Engineer: The target is an ABM domain-containing protein from Sphingomonadaceae, and the starting design is a 94-residue minibinder.

Target: MSGVKVTFTLKLKPEAIDGFCGALPEMIKETAKRPGFQDLQIVRHGTEPMVIFIETWDTEQAYHDYIAWRTERGEMDGMAAVLAGPPQLDFWPILVASAG

Starting binder: MVDVKRLYDMSDEELWEELSKYSLEELKEIVMSIGELAKNSERARKGLFNVLRVLLDNDVGIALGLAFFVFDEGDKELREIVREFFREYVRENQ

Predicted starting complex, target first:
Amino acid sequence: MSGVKVTFTLKLKPEAIDGFCGALPEMIKETAKRPGFQDLQIVRHGTEPMVIFIETWDTEQAYHDYIAWRTERGEMDGMAAVLAGPPQLDFWPILVASAG
Amino acid sequence: MVDVKRLYDMSDEELWEELSKYSLEELKEIVMSIGELAKNSERARKGLFNVLRVLLDNDVGIALGLAFFVFDEGDKELREIVREFFREYVRENQ
């Protein structure tokens, strides 16, 4: 229920966006097992080569630990090969939550 | 099992034609096999880098999928070899 919303925004090289999106199932198969994970949606911009990982984690620290784990594995080096610029990371305290 | 050493001497065009014949699962086996040899062989290391480069240049999805498979299933040494590939690739293409 509570936690922090995280947005991790990627701008990719235009020629890489389709392939990157195809690799996402393999990339994220272990994310749900990480301590503090709550949920993940990945969305793709309609016209720009951009993807946003929209996530909820128990705490900001849990997300940082998760990213450190991915970095140690080498995944940030792999991702850098297809990015057009630096990623944007933002943390959003939950202001209002509503279930429909 | 594929004899991965024959891949080492292929041109980029020959290599892509050969690699595109394999399923994703076969490519995982090829990458793990060359990667193991790359721990102790500069020729195998160059062969692995050529395979990864040709895949990345022709099909980003396959290349990243294989890389993340190595990051998930490979030992620390193999993961570092693949990380080194990506760092070199970024330097050469930026």

How does it sit?

Analyst: It docks through helices 5 and 6. On helix 5, Val60 rests against the target's Ala16 and Gly19, Leu64 against Phe20 and Val82, and Phe68 against Met27 and Glu75. The binder's Phe71 covers the target's Arg73 to Glu75, while Asp72 pairs with that arginine. On helix 6, Arg83 and Arg87 form salt bridges with the target's Asp77, and Phe86, Tyr89 and Val90 gather around its Ala81. These structures and all the outcomes are model predictions, so experiments might show something different.

Engineer: With the binder's Leu64 to Phe, Phe71 to Met, Arg83 to Leu and Phe86 to Val, is binding more or less avid?

Analyst: Much less avid, by prediction, and the variant has no reliable placement. All four positions touch the target in the starting design. Two aromatic rings and a salt bridge go at once, so no single swap can be blamed.

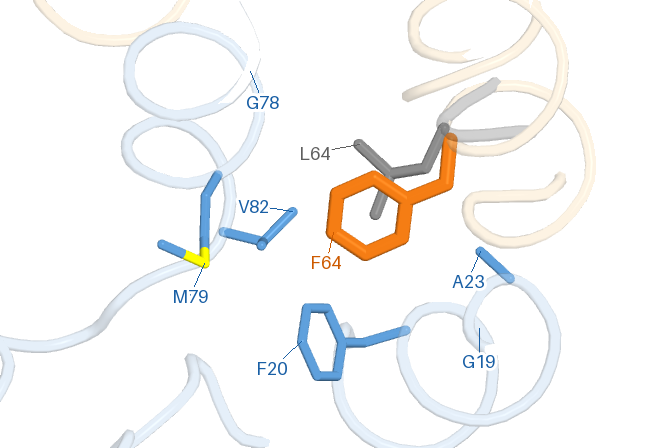
Leu64 to Phe, laid onto the earlier pose near the target's Phe20, Ala23 and Val82, with the old side chain gray, the new one orange and target residues blue. Here and below, any dashes link polar atoms that lie close in one sampled model; the discussion ignores those that don't recur across predictions.

Engineer: Would Val60 to Thr lose grip on the target?

Analyst: Yes, its predicted grip loosens. Valine touches the target's Ala16 and Gly19, whereas threonine keeps only Ala16. The two are similar in shape, so trading a methyl for a hydroxyl probably suits this nonpolar patch poorly.

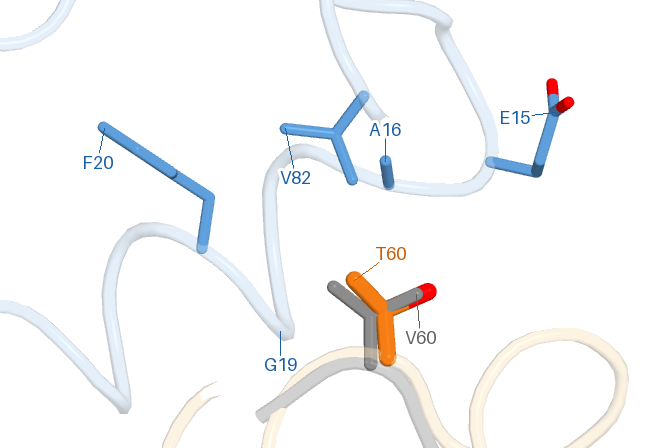
Val60 to Thr beside the target's Ala16 and Gly19.

Engineer: Do Gly61 to Ser, Phe71 to Gln, Phe86 to His and Tyr89 to Met together reduce binding?

Analyst: Yes, predicted binding falls sharply, with no dependable pose. Three aromatic side chains that cover the target become more polar or more flexible. That may cost packing, but the individual effects can't be separated.

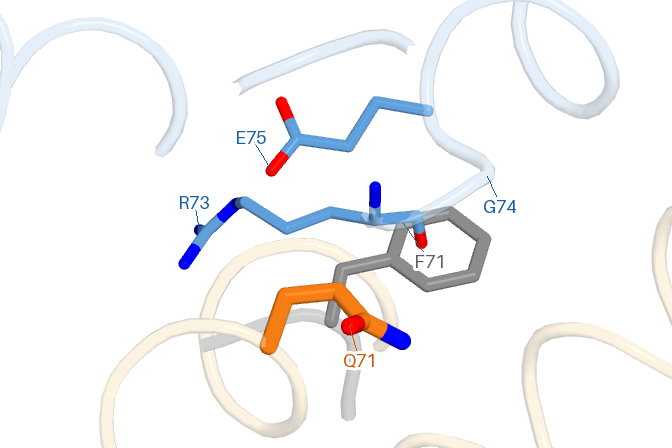
Phe71 to Gln beside the target's Arg73, Gly74 and Glu75.

Engineer: Is it a worse binder after Asp72 to Trp?

Analyst: Yes, it is expected to bind far worse, and its position becomes uncertain. The aspartate lies near the target's Glu26 and Glu75, which should repel it, but it also forms a salt bridge with Arg73. Tryptophan presumably forfeits that pairing and brings bulk into very polar surroundings.

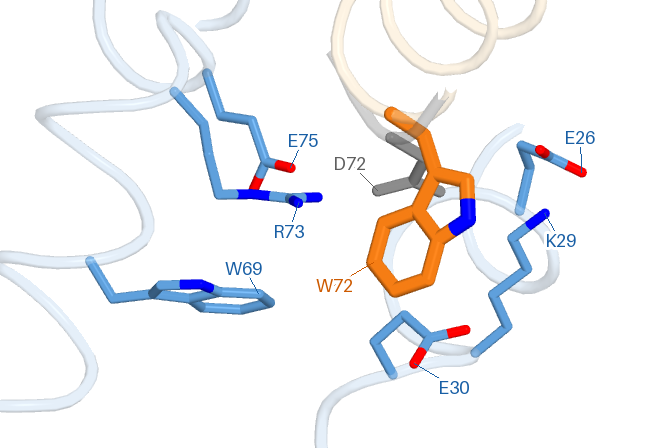
Asp72 to Trp, laid onto the earlier pose near the target's Glu26, Arg73 and Glu75.

Engineer: Where does Leu64 to Tyr stand relative to the parent sequence, the best so far?

Analyst: Far behind in predicted binding, without a trustworthy pose. Leucine fits against the target's Phe20 and Val82. A rigid ring with a hydroxyl is probably too large and too polar for that spot.

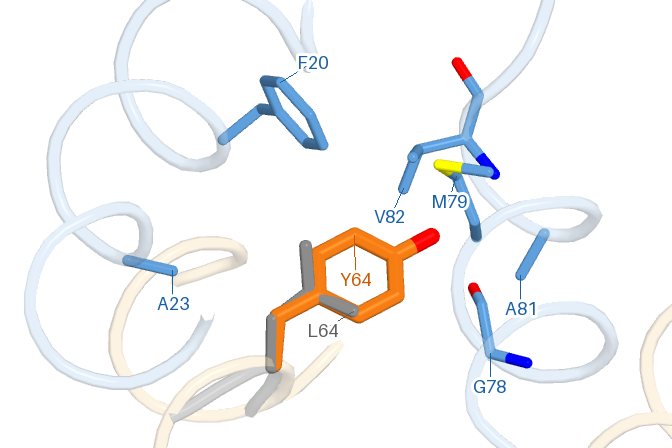
Leu64 to Tyr, laid onto the earlier pose near the target's Phe20 and Val82.

Engineer: Does the Phe71 to Trp variant bind more or less avidly?

Analyst: More avidly, as modelled, so it becomes the parent sequence. Tryptophan keeps the contact with the target's Arg73, Gly74 and Glu75 and the main-chain hydrogen bond to Arg73. It also adds a hydrogen bond to Arg73's backbone, which phenylalanine's ring cannot make. The binder's Arg83 now lies against the target's Asp77 as well. A broad ring carrying an NH donor seems to suit this stretch.

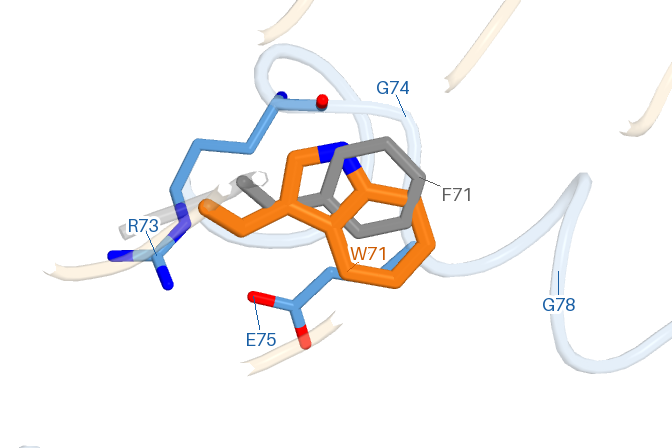
Phe71 to Trp beside the target's Arg73, Gly74, Glu75 and Gly78.

Engineer: Would Arg83 to Leu, on its own, loosen the grip?

Analyst: Yes, the computed grip is much weaker, and no clear docking emerges. The arginine forms a salt bridge with the target's Asp77 and hydrogen bonds to the backbone of Thr71 and Glu72. Leucine's side chain can do neither, which likely removes an anchor.

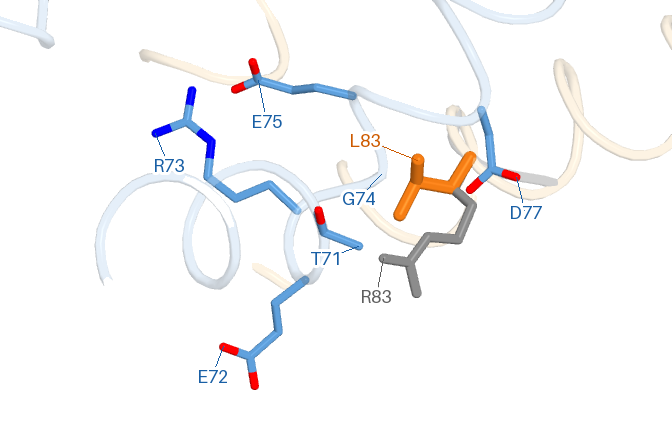
Arg83 to Leu, laid onto the earlier pose near the target's Thr71, Glu72 and Asp77.

Engineer: Does combining Leu64 to Phe, Phe68 to Glu, Trp71 to Tyr and Arg83 to Tyr reduce binding?

Analyst: Yes, heavily, in the prediction, and the pose is unresolved. Glutamate at binder position 68 would face the target's acidic Glu26 and Glu75, and tyrosine at 83 has no positive charge for Asp77. Both are plausible causes, though neither is isolated.

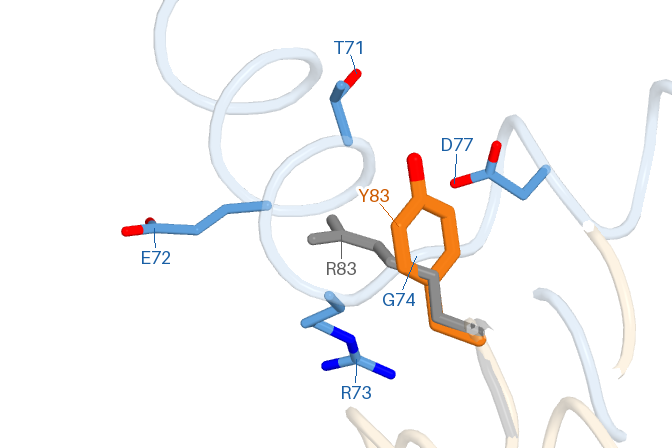
Arg83 to Tyr, laid onto the earlier pose near the target's Glu72, Gly74 and Asp77.

Engineer: Does Trp71 to His make a worse binder?

Analyst: Yes, it is predicted to bind far worse. Histidine retains the hydrogen bonds with the target's Arg73, but its packing shrinks to Glu75 alone. The binder's Arg83 and Arg87 also lie less closely against the target's Asp77. Hydrogen bonding apparently isn't enough without the larger ring.

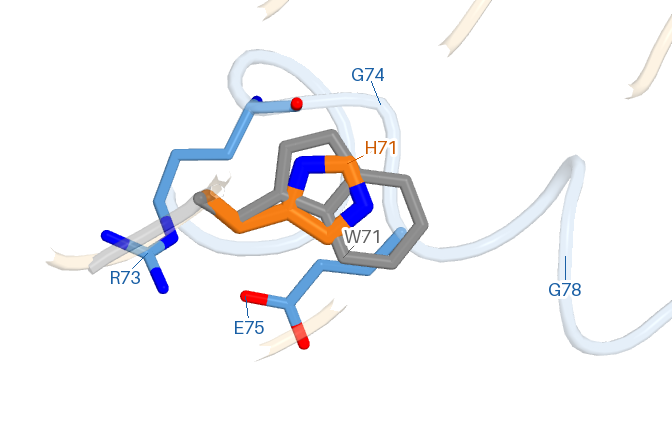
Trp71 to His beside the target's Arg73, Gly74 and Glu75.

Engineer: How does Asp72 to Lys compare with the parent sequence?

Analyst: It falls far behind in modelled binding. Lysine replaces repulsion from the target's Glu26 and Glu30 with a salt bridge to Glu26, but loses the one to Arg73 and sits near Lys29, another positive charge. As with tryptophan here, the result suggests that pairing with Arg73 matters more than escaping the nearby acids.

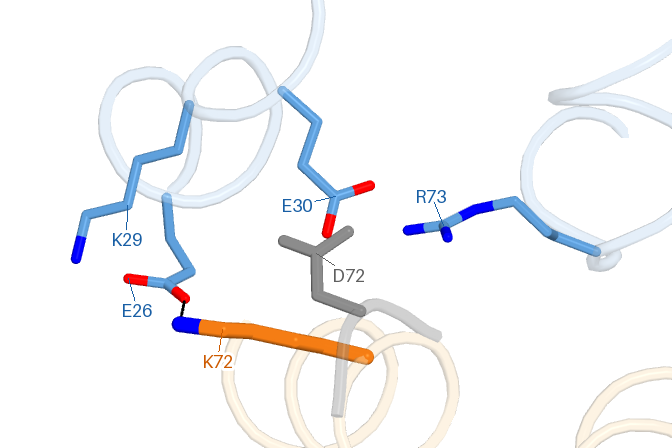
Asp72 to Lys among the target's Glu26, Lys29, Glu30 and Arg73.

Engineer: Is binding more or less avid with Gly61 to Thr?

Analyst: More avid, according to the prediction, and the swap is carried forward. Glycine only grazes the target's Gly19 and Ala23. Threonine nestles against Gly19 and Gly22 and hydrogen bonds to Gly19's backbone. Those glycines leave the target's main chain exposed, which probably welcomes a short polar side chain. The gain comes even though the binder's Leu64 loses contact with the target's Val82.

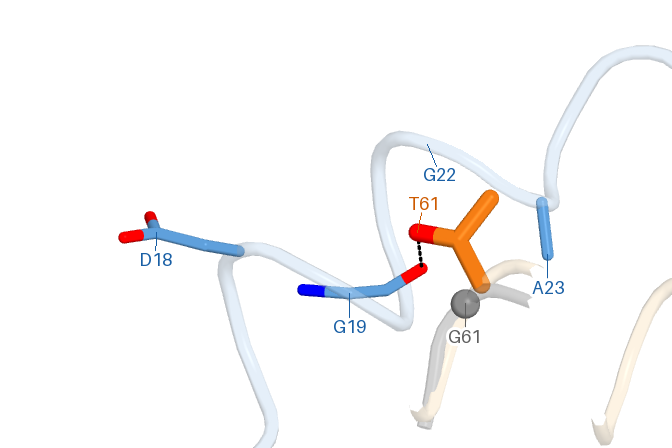
Gly61 to Thr beside the target's Gly19, Gly22 and Ala23.

Engineer: Would Phe68 to Tyr lose grip?

Analyst: Yes, the expected grip is far looser, with no convincing pose. Phenylalanine lies against the target's Glu26, Met27 and Glu75. Tyrosine adds only a hydroxyl, so the ring tip may have no room to spare, or no suitable hydrogen-bond partner.

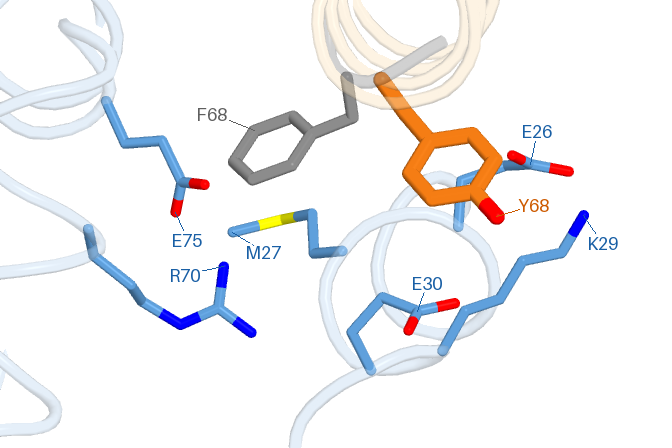
Phe68 to Tyr, laid onto the earlier pose near the target's Glu26, Met27 and Glu75.

Engineer: Does Trp71 to Asn reduce binding?

Analyst: Yes, predicted binding drops steeply. Asparagine hydrogen bonds to the target's Glu75 and has a main-chain bond to Arg73, but no longer covers Arg73 or Gly74. Like histidine, it suggests that polar contacts can't replace the broad surface.

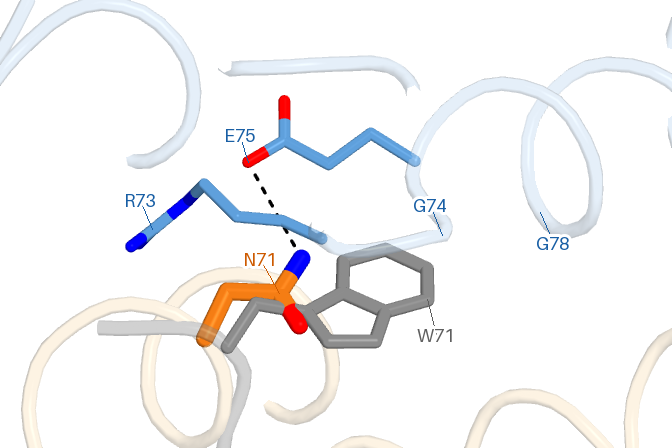
Trp71 to Asn beside the target's Arg73, Gly74 and Glu75.

Engineer: Is the binder worse after Leu7 to Phe, Met32 to Leu, Thr61 to Gly and Trp71 to Phe?

Analyst: Yes, far worse in computed binding. Binder positions 7 and 32 make no lasting target contact before or after. The other swaps undo both earlier gains, removing the hydrogen bonds to the backbone of the target's Gly19 and Arg73. That is the likeliest explanation, though the remote swaps could contribute.

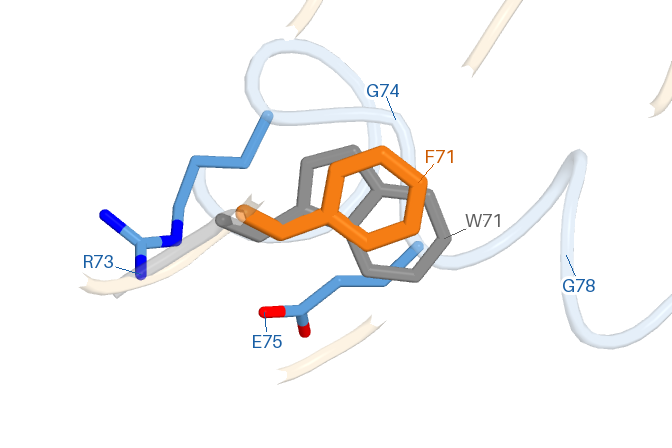
Trp71 to Phe beside the target's Arg73, Gly74 and Glu75.

Engineer: Where does a variant with Met32 to Ile, Ile34 to Leu, Ser41 to Asp and Gly65 to Gln stand?

Analyst: Ahead in predicted binding, and all four swaps enter the parent sequence. Only binder position 65 meets the target: glycine skims Ala23 and Glu26, while glutamine lies against Glu26. Glutamine also favors helices more than glycine does. The other swaps, in helix 3 and a loop, might affect the binder's own fold, so the credit stays with the group.

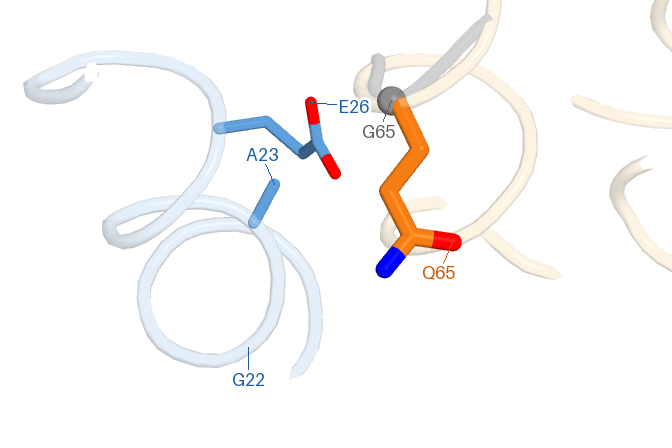
Gly65 to Gln beside the target's Gly22, Ala23 and Glu26.

Engineer: With Asp72 to Asn, Arg79 to Glu, Arg83 to Ala and Val90 to Ser, is binding more or less avid?

Analyst: The modelled binding is much less avid. The binder's Glu79 touches the target's Arg73 where arginine brought a like charge, and Asn72 hydrogen bonds to Arg73 and Glu26's backbone. However, the salt bridges from binder positions 72 and 83 vanish, and serine scarcely reaches the target's Ala80 and Ala81. Those losses probably outweigh the new contacts.

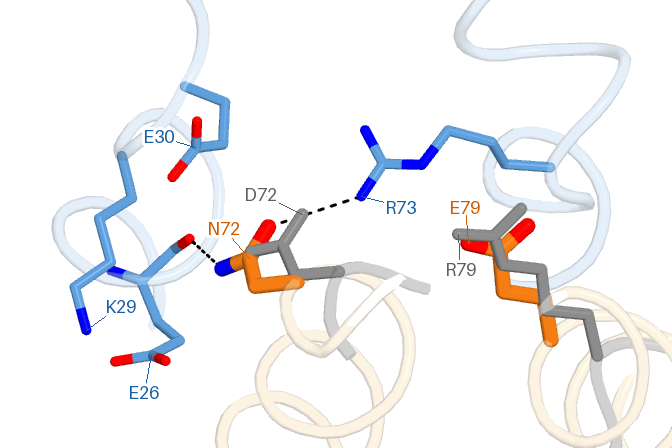
Asp72 to Asn and Arg79 to Glu near the target's Glu26, Glu30 and Arg73.

Engineer: Would Leu56 to Tyr loosen the grip?

Analyst: Yes, the predicted grip loosens greatly. This leucine in helix 4 just brushes the target's Ala81 and Val82, and tyrosine makes no steady contact. The pose shifts, separating the binder's Val60 from the target's Ala16, and Thr61 from Gly19. The larger ring may be disturbing that end of the interface.

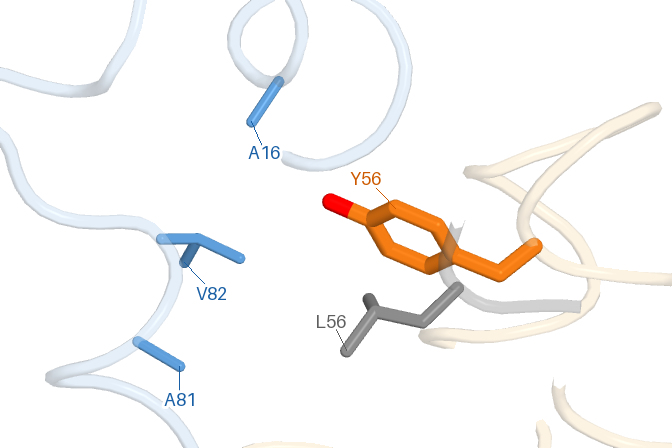
Leu56 to Tyr near the target's Ala16, Ala81 and Val82.

Engineer: Do Val60 to Ile, Trp71 to Leu, Arg83 to Thr and Arg87 to His reduce binding?

Analyst: Yes, a large reduction is predicted, with no credible pose. The variant gives up the tryptophan ring and both arginines that pair with the target's Asp77. That fits earlier losses at binder positions 71 and 83, but says little about isoleucine at 60 by itself.

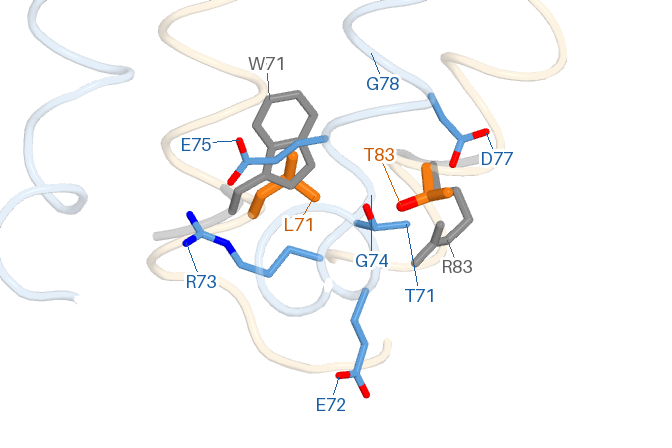
Trp71 to Leu and Arg83 to Thr, laid onto the earlier pose near the target's Arg73, Gly74 and Asp77.

Engineer: Which design is best overall?

Analyst: The one carrying Met32 to Ile, Ile34 to Leu, Ser41 to Asp, Gly61 to Thr, Gly65 to Gln and Phe71 to Trp. It is predicted to bind far better than the start, with a confidently modelled interface.

Final binder: MVDVKRLYDMSDEELWEELSKYSLEELKEIVISLGELAKNDERARKGLFNVLRVLLDNDVTIALQLAFFVWDEGDKELREIVREFFREYVRENQ

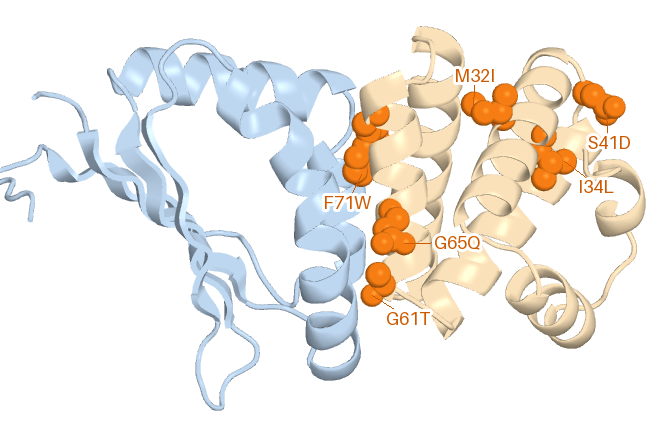
The whole final complex, with the target pale blue, the binder pale orange and side chains that differ from the start as orange spheres.

Engineer: What does this target want from a binder?

Analyst: The predictions favor close packing along helix 5, supported by specific polar contacts. Binder position 71 prefers tryptophan, which both covers the target's Arg73 to Glu75 and hydrogen bonds to the backbone there. Threonine at 61 suits the exposed main chain around the target's Gly19. Valine at 60, leucine at 64 and phenylalanine at 68 supply nonpolar contact, and glutamine at 65 fits, though it is supported only as part of a group.

They also favor aspartate at 72 for the target's Arg73, and arginine at 83 for its Asp77. The binder's Arg87 shares that acid, while Phe86, Tyr89 and Val90 cover the patch around the target's Ala81, although none of these four is varied alone.

The predictions argue against tyrosine at binder positions 56, 64 and 68, a hydroxyl at 60, small polar side chains at 71, and giving up the salt bridges at 72 or 83, even for a new one with another partner.